# Substitutions in a minibinder against a Flavobacterium response regulator receiver domain

The target is a response regulator receiver domain-containing protein from Flavobacterium.

Target sequence: MKKSVLIIDNDPIYRTISQKIIEKLDLAETIFVEKNGYTAIDFIINVLATKSKLPEIIFLDIEMPVMNGWEFMDEYCKIENTLLTGIEIYIVSSSISQVDKDKAKSYSEIKDFISKPLTIENLKTILG

Starting binder: ERREEARRLIRQLRSELLAYFRPYIKPFGLFGREARREFVALMEENFPEHAEEAREASDDDDDGEDDAEFREALRERRERLRELRREAEEER

Computed backbone of the complex, before any changes:
């Protein structure tokens, strides 16, 4: 069963390439894209309010303007809605430090921490 | 200090562009002819050691959809690289 995906990333090149690869390989039911944490939180709140289709997988960039990935996680965890418990969040970052790895572990919602770029193997494993 | 940071950022951008180009853009023909030409121009201007590889991929007449957002992102990346090169060599 194909899953719905939300890509949260400020980099238009990464966002576009990721979306096109997922589409070309037909790995997702629906692909949502947001360019920072603020619009992504607003998207999730709106989906819950309208009872629209939630993403099942989130690929989350850390280094974003307006609201970075960690700020997104803090706001996301405040929503406290049981419909969100099934959503798997993958941090995708071009820079991986031990501080970031340790911080990711503090969120039970984060399934994994992956180095950019997501490989086709990563996408097939996660979405396939 | 600022010069070294600019050089580091240029190297990081090169690595990201090659990491996206080699496994995704080139083998899958993901973008239209115009976007591929803009990518080649970026590579020729900034990373001439990789330009022939980029030109070979762009030479294909197989045309995907033209992606205006992607092309704008390439132009923004070119401007960023120009700024960083100036900082790496002239900024004080």
């Amino acid at each position: 069963m194909k899953k719905s995906v939300l890509i949260i990333d400020n980099d238009p090149i990464y966002r576009t390439i990721s979306q096109k690869i997922i589409e070309k390989l037909d790995l997702a039911e629906t692909i949502f894209v947001e360019k920072n944490g603020y619009t992504a939180i607003d998207f999730i709140i709106n989906v819950l309010a309208t009872k629209s289709k939630l993403p099942e997988i989130i690929f989350l960039d850390i280094e974003m303007p307006v609201m970075n990935g960690w700020e997104f996680m803090d706001e996301y965890c405040k929503i406290e809605n049981t419909l969100l418990t099934g959503i798997e969040i993958y941090i995708v970052s071009s820079s991986i430090s031990q501080v970031d790895k340790d911080k990711a572990k503090s969120y039970s919602e984060i399934k994994d921490f992956i180095s950019k770029p997501l490989t086709i193997e990563n996408l097939k494993t996660i979405l396939g | 200090e600022r010069r070294e940071e600019a050089r580091r950022l240029i190297r990081q951008l090169r690595s990201e562009l090659l990491a996206y180009f080699r496994p995704y853009i080139k083998p899958f023909g993901l973008f239209g002819r115009e976007a591929r030409r803009e990518f080649v121009a970026l590579m020729e201007e900034n990373f001439p050691e990789h330009a022939e590889e980029a030109r070979e991929a762009s030479d294909d007449d197989d045309d995907g959809e033209d992606d205006a957002e992607f092309r704008e992102a390439l132009r923004e990346r070119r401007e960023r690289l120009r700024e960083l090169r100036r900082e790496a060599e002239e900024e004080r």

Every structure and binding effect described here is a computational prediction, not a measurement.

## Step 1: Y20->D + Y24->F

The predicted binding outcome for Y20->D + Y24->F, against the starting design as parent, is a loss. The variant has no reliable pose. In the parent's helix 1, Y20 lies against target I13, Y14, I17 and P117, while Y24 touches target I17, I21 and I120 and hydrogen-bonds to the target L118 backbone. A small, charged aspartate probably suits this greasy surface poorly, though the missing Y24 hydroxyl may also contribute.

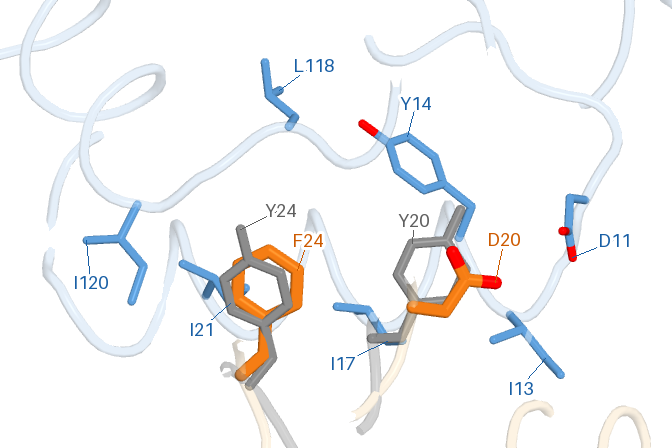
Y20->D and Y24->F near target I13, Y14, I17 and L118, with old side chains gray, new ones orange and target residues blue. Each close-up shows one of several predicted models, with close polar atoms joined by dashes; the discussion ignores those that don't recur across predictions.

## Step 2: L30->A + F70->G + A73->R + R77->E

Carrying these four substitutions, the binder is predicted to be impaired relative to the parent. The model cannot place it with confidence. Loop residue L30 loses the side chain that meets target K20 and I21. In helix 4, glycine removes the ring covering target I13, T16 and I17, arginine brings charge toward target P12 and I13, and glutamate reverses the charge paired with target D11. Any of these could be responsible.

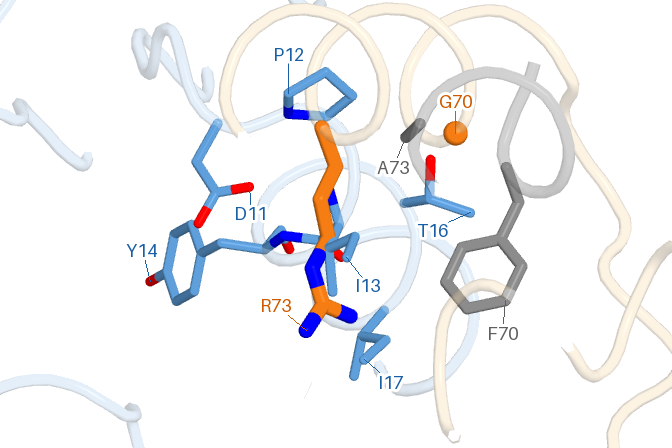
F70->G and A73->R near target P12, I13, T16 and I17, with the variant laid onto the parent's pose.

## Step 3: E16->D + P23->T + A73->L

The E16->D + P23->T + A73->L variant is expected to bind far better, and becomes the parent. D16 remains near the like-charged target D11 but gains a hydrogen bond to target S94. Where P23 only grazes target I120, T23 rests on target P117, and removing proline may steady helix 1. L73 keeps contact with target P12 but not I13, and binder E69 loses its salt bridge to target R15. The credit cannot be divided.

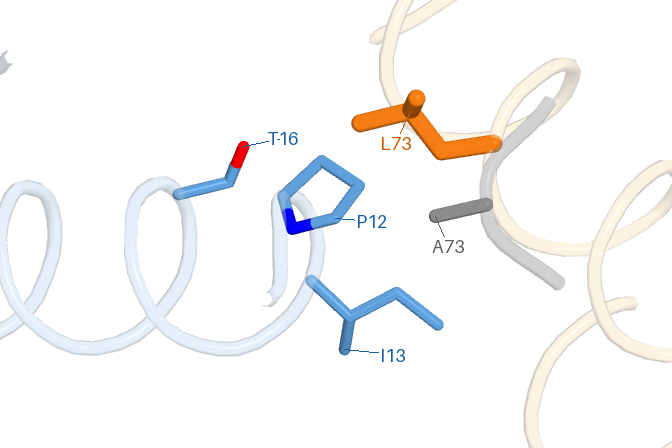
A73->L beside target P12, I13 and T16.

## Step 4: Y24->F + L73->Q

The computed outcome for Y24->F + L73->Q, compared with the parent, is a wash, so neither is kept. F24 retains target I17, I21, P117 and I120 but gives up the hydrogen bond to target L118. Q73 stays on target P12 and adds a hydrogen bond to target T16. Either the effects cancel or the hydroxyl is dispensable, and both readings point to Y20->D as the likelier problem in step 1.

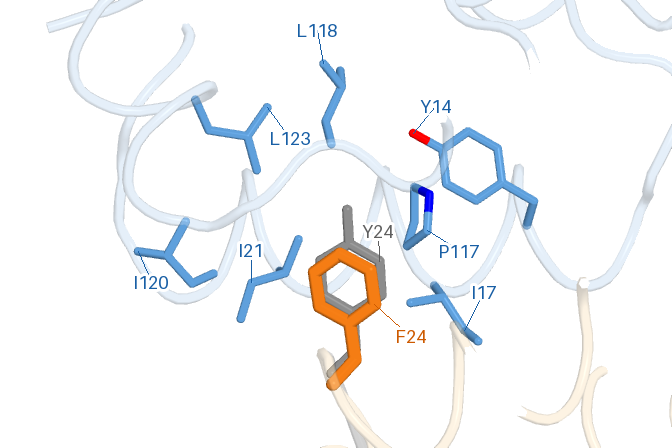
Y24->F among target I17, I21, P117, L118 and I120.

## Step 5: L30->R + E65->R + R77->D

With L30->R + E65->R + R77->D, predicted binding is severely impaired, and the parent stays. No dependable pose emerges. The parent's L30 touches target K20, I21 and K24, its loop residue E65 pairs with target K20, and R77 pairs with target D11. All three replacements would put like charges together, a plausible cause.

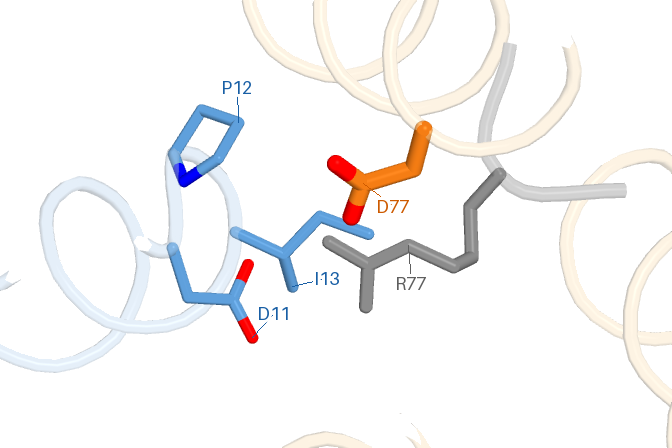
R77->D beside target D11, P12 and I13.

## Step 6: E1->G + T23->I + A41->E + M43->F

This variant is predicted to bind better, and all four substitutions carry forward. I23 sits on target P117 just as threonine does. Position 1 and the helix 2 positions 41 and 43 make no lasting target contact before or after, so the contacts leave the gain unexplained.

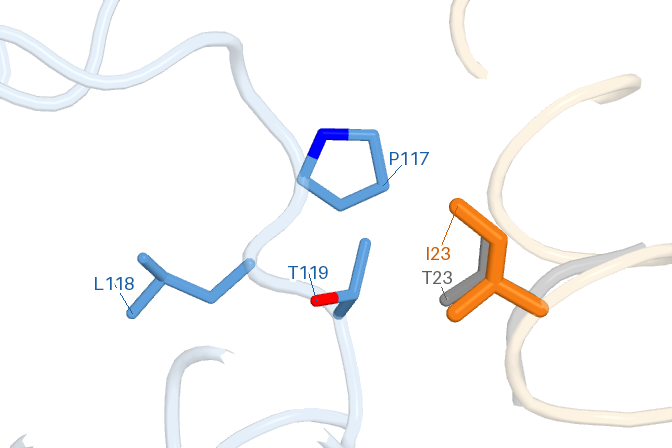
T23->I beside target P117, L118 and T119.

## Step 7: I23->T + A57->F

The modelled outcome for I23->T + A57->F is a gain, giving a new parent. Position 23 again stays on target P117, and position 57 in helix 3 has no steady target contact. Binder Y20 adds target K116 and Y24 adds target Y14 and S18, while L30 leaves target K20 and F31 leaves target T16. Opposite swaps at 23 both accompany gains, suggesting that the other substitutions matter more.

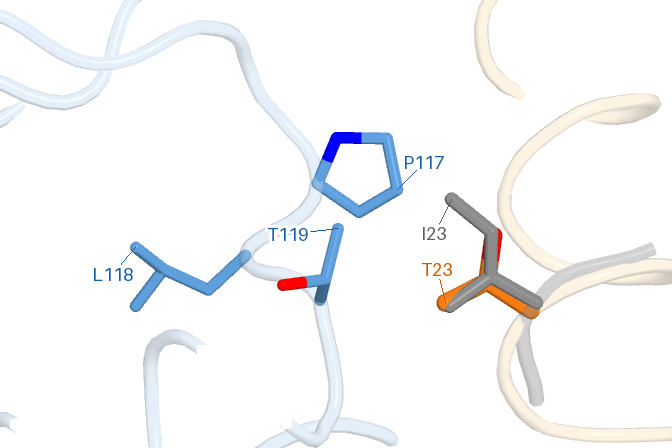
I23->T beside target P117, L118 and T119.

## Step 8: F28->L + D67->G

Carrying F28->L + D67->G, the binder is computed to be greatly impaired, and the pair is dropped. F28, in helix 1, spans target I21, K24, L25 and I120. The smaller leucine packs only against target I21 and I120, with a backbone hydrogen bond to target K24. In the loop, G67 forfeits the salt bridge to target K20. Reduced hydrophobic coverage and the lost charge pair may both count.

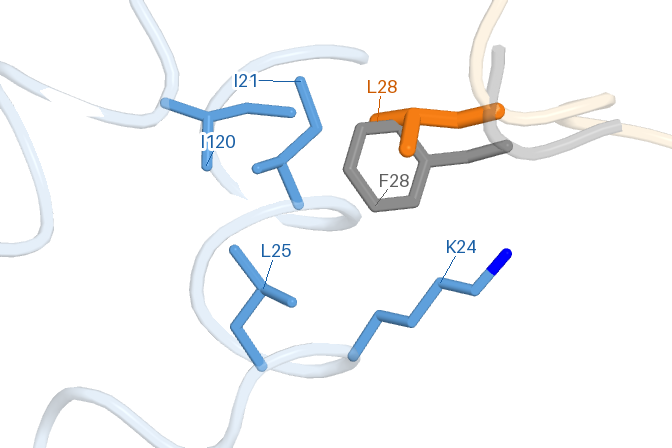
F28->L among target I21, K24, L25 and I120.

## Step 9: N46->F + E91->L

The N46->F + E91->L variant is predicted to bind about as well as the parent, which is retained. Neither position, in helix 2 and the C-terminal tail respectively, steadily touches the target. Binder L17 and L73 pick up contacts with target I13, to no evident benefit.

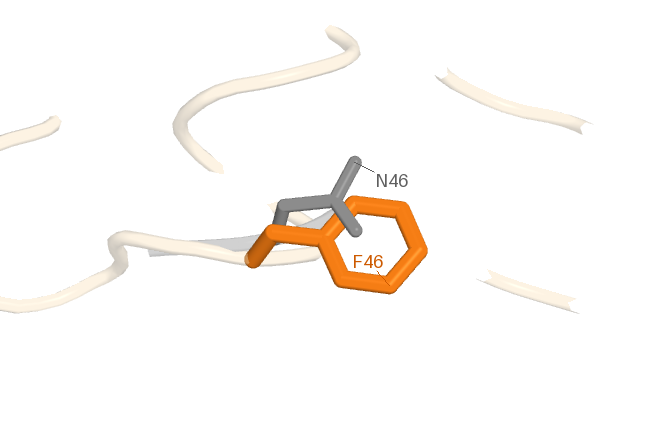
N46->F, with no target residue close enough to be drawn.

## Step 10: D16->N + T23->L + V40->A + L73->A

The predicted outcome for these substitutions is a loss, so the parent stands. N16 removes the like charge near target D11 but also loses the hydrogen bond to target S94. L23 keeps target P117, although binder Y20 slips off target P117 and K116. A73 touches target P12 and I13, and position 40 makes no lasting contact. The loosened hold of helix 1 may outweigh any relief of repulsion.

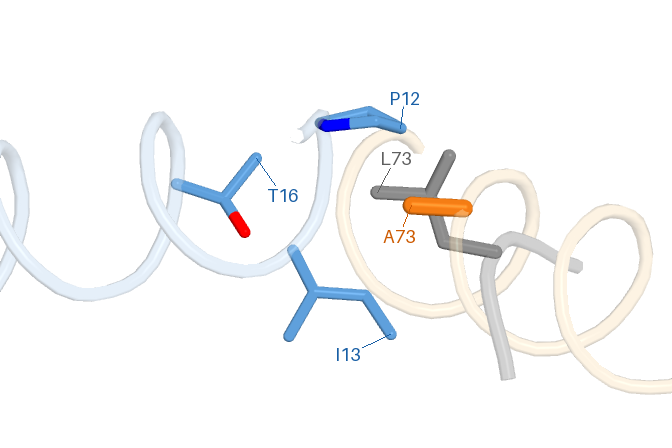
L73->A beside target P12, I13 and T16.

## Step 11: Y20->F + L73->F

With Y20->F + L73->F, the binder is expected to be strongly impaired, and neither is kept. The pose shifts. The parent's Y20 hydrogen-bonds to target D11 and also lies against target I13, Y14, I17, K116 and P117, whereas F20 retains only target I13 and I17. F73 trades target P12 for I13, and binder D16 loses target S94. The hydroxyl may fix the ring's position, but added bulk at 73 could also displace the binder.

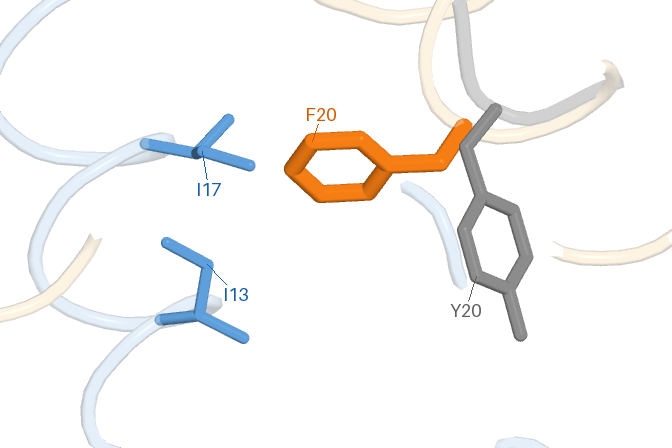
Y20->F near target I13 and I17, with the old binder laid onto the new pose.

## Step 12: F28->W + F70->L

The F28->W + F70->L variant is modelled as binding worse, and is set aside. W28 holds none of the contacts that F28 makes with target I21, K24, L25 and I120. L70 keeps target T16 and I17 but no longer reaches I13. Tryptophan may be too large for its site and leucine too small for its own.

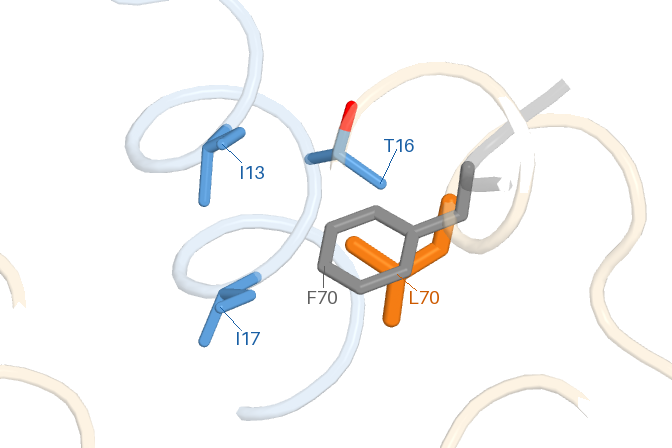
F70->L beside target I13, T16 and I17.

## Step 13: F31->I + D67->N + R77->K

The computed outcome for F31->I + D67->N + R77->K is a large loss, leaving the parent in place. The variant finds no trustworthy pose. Isoleucine replaces the loop ring lying on target I17 and K20, and asparagine removes the charge paired with target K20. Lysine stays positive but may not match arginine's reach to target D11 and I13. Conservative-looking changes can evidently be costly together.

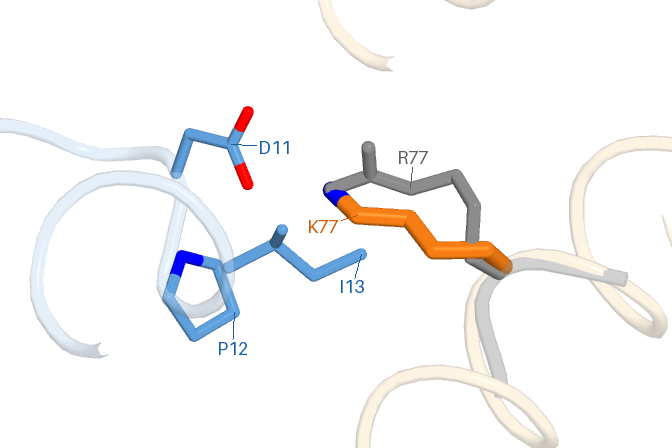
R77->K near target D11, P12 and I13, with the variant laid onto the parent's pose.

## Step 14: Y20->F + Y24->S + L73->E + R77->T

Carrying this set, the binder is predicted to be heavily impaired, and the parent is kept. Its placement is uncertain. F20 and T77 cannot form the parent's hydrogen bond and salt bridge to target D11, and E73 adds negative charge by target P12. Serine also removes the ring bridging target I17, I21, P117 and I120. Losing polar anchors and hydrophobic bulk together probably accounts for the result.

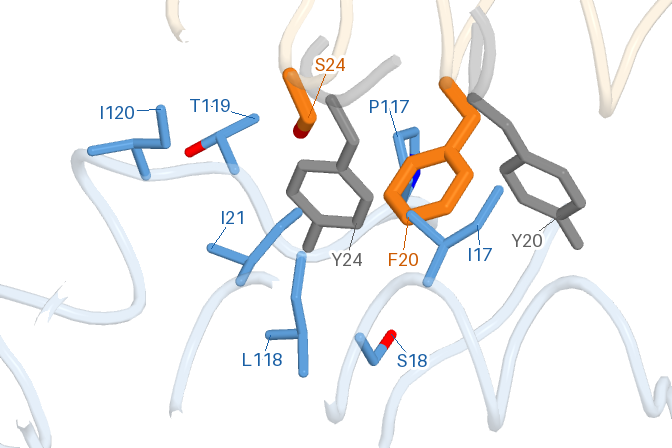
Y20->F and Y24->S near target I17, I21, P117 and I120.

## Step 15: N46->F + F47->L

The N46->F + F47->L variant is expected to bind better, and takes over as parent. Neither position steadily contacts the target, and binder Y20 loses target K116, so the contacts offer no explanation. N46->F brings no gain alongside E91->L in step 9, which hints at a role for loop residue L47, perhaps through the binder's own packing.

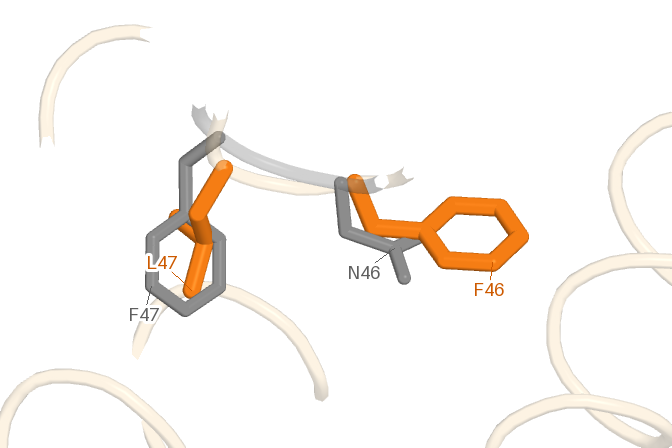
N46->F and F47->L, with no target residue near enough to be drawn.

## Step 16: Y24->L + L30->M

The modelled outcome for Y24->L + L30->M is a loss, and both are discarded. L24 keeps target I17, I21 and P117 and adds T119, but loses target Y14, S18, I120 and the L118 hydrogen bond. M30 adds target I17 and K20 to its I21 contact. Binder R8 also loses its salt bridge to target E63, and Q12 leaves target S94. Given step 4, the missing ring at 24 seems a likelier cause than the missing hydroxyl.

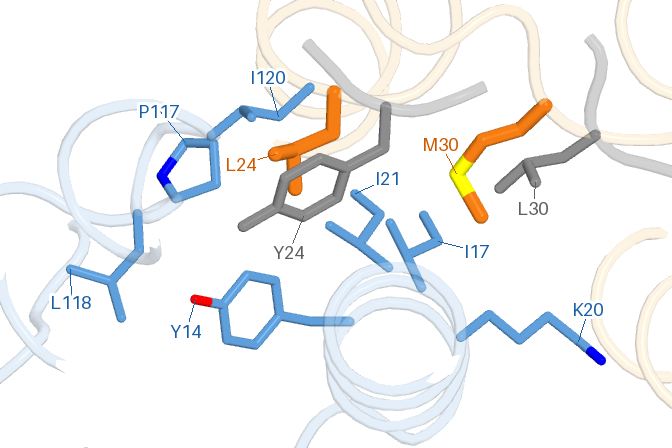
Y24->L and L30->M near target Y14, I17, K20, I21 and I120.

## Step 17: D16->E + L17->V

With D16->E + L17->V, predicted binding is impaired, so the parent remains. E16 preserves both the hydrogen bond to target S94 and the proximity to target D11, while V17 loses a faint contact with target I13. Binder R8 and Q12 again part from target E63 and S94. The local contacts explain little, though the longer acid or valine's lower helix propensity might disturb helix 1.

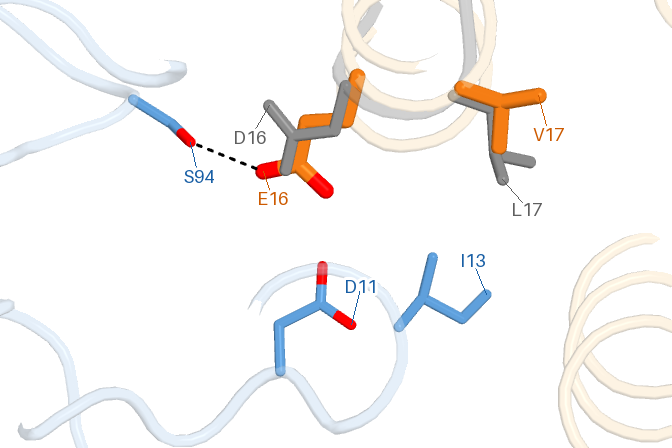
D16->E and L17->V near target D11, I13 and S94.

## Step 18: F28->Y + L30->K

The F28->Y + L30->K variant is computed to bind far worse, and is not kept. Y28 retains target I21 and I120 and makes a backbone hydrogen bond to target K24, but stops packing against target K24 and L25. K30 leaves target I21 and only brushes K24, and binder F31 loses target I17. Added polarity probably fits this hydrophobic patch badly, especially a positive charge near the target's lysines.

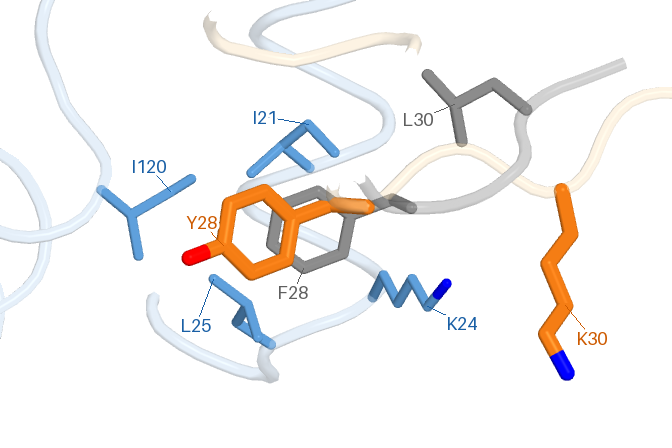
F28->Y and L30->K near target I21, K24, L25 and I120.

## Step 19: L17->V + Y20->A + L73->R

The predicted outcome for L17->V + Y20->A + L73->R is a large loss, and the parent holds. A20 merely grazes target I17, giving up tyrosine's hydrogen bond to target D11 and its packing against target I13, Y14 and P117. R73 keeps target P12 but loses I13, and position 17 still only skims target I13. The space left by the tyrosine is the most likely cause.

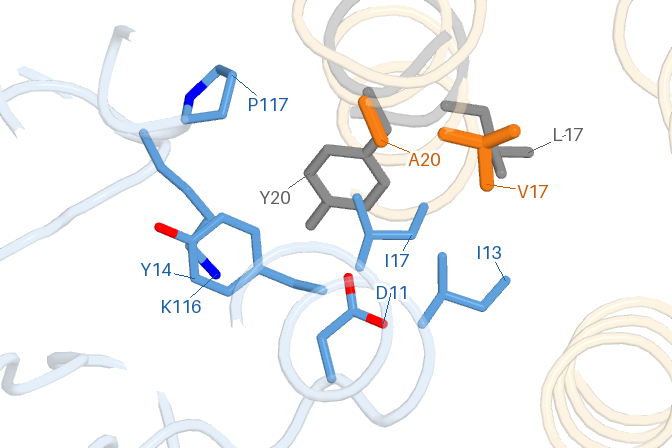
Y20->A and L17->V near target D11, I13, Y14, I17 and P117.

## The final design and what the predictions favor

The best design comes from step 15. It is predicted to bind far better than the start, with a confidently modelled interface. Its net changes are E1->G + E16->D + P23->T + A41->E + M43->F + N46->F + F47->L + A57->F + A73->L.

Final binder: GRREEARRLIRQLRSDLLAYFRTYIKPFGLFGREARREFVELFEEFLPEHAEEAREFSDDDDDGEDDAEFRELLRERRERLRELRREAEEER

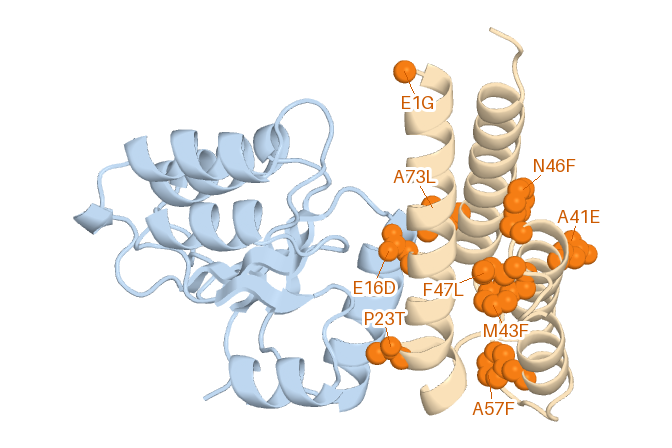
The whole final complex, with the target pale blue, the binder pale orange and side chains that differ from the start as orange spheres.

Because every step combines substitutions, preferences at single positions are inferences. The predictions favor aromatic coverage of the target's hydrophobic face, formed by I13, Y14, I17, I21, L25, P117 and I120. On the binder, that means tyrosine at 20, with its hydroxyl on target D11, tyrosine or possibly phenylalanine at 24, and phenylalanine at 28, 31 and 70. Leucine suits 30 and 73, with glutamine apparently tolerated at 73, and threonine or isoleucine serves at 23.

Around that core, the favored design pairs binder R77 with target D11, binder D67 with target K20 and binder R8 with target E63, while binder D16 hydrogen-bonds to target S94. Changes away from the interface also accompany predicted gains, for reasons the contacts do not reveal. The predictions argue against shrinking the central rings, replacing F28 with leucine, tryptophan or tyrosine, removing the salt bridges, and placing positive charge near target K20 and K24 or an acid at binder position 77.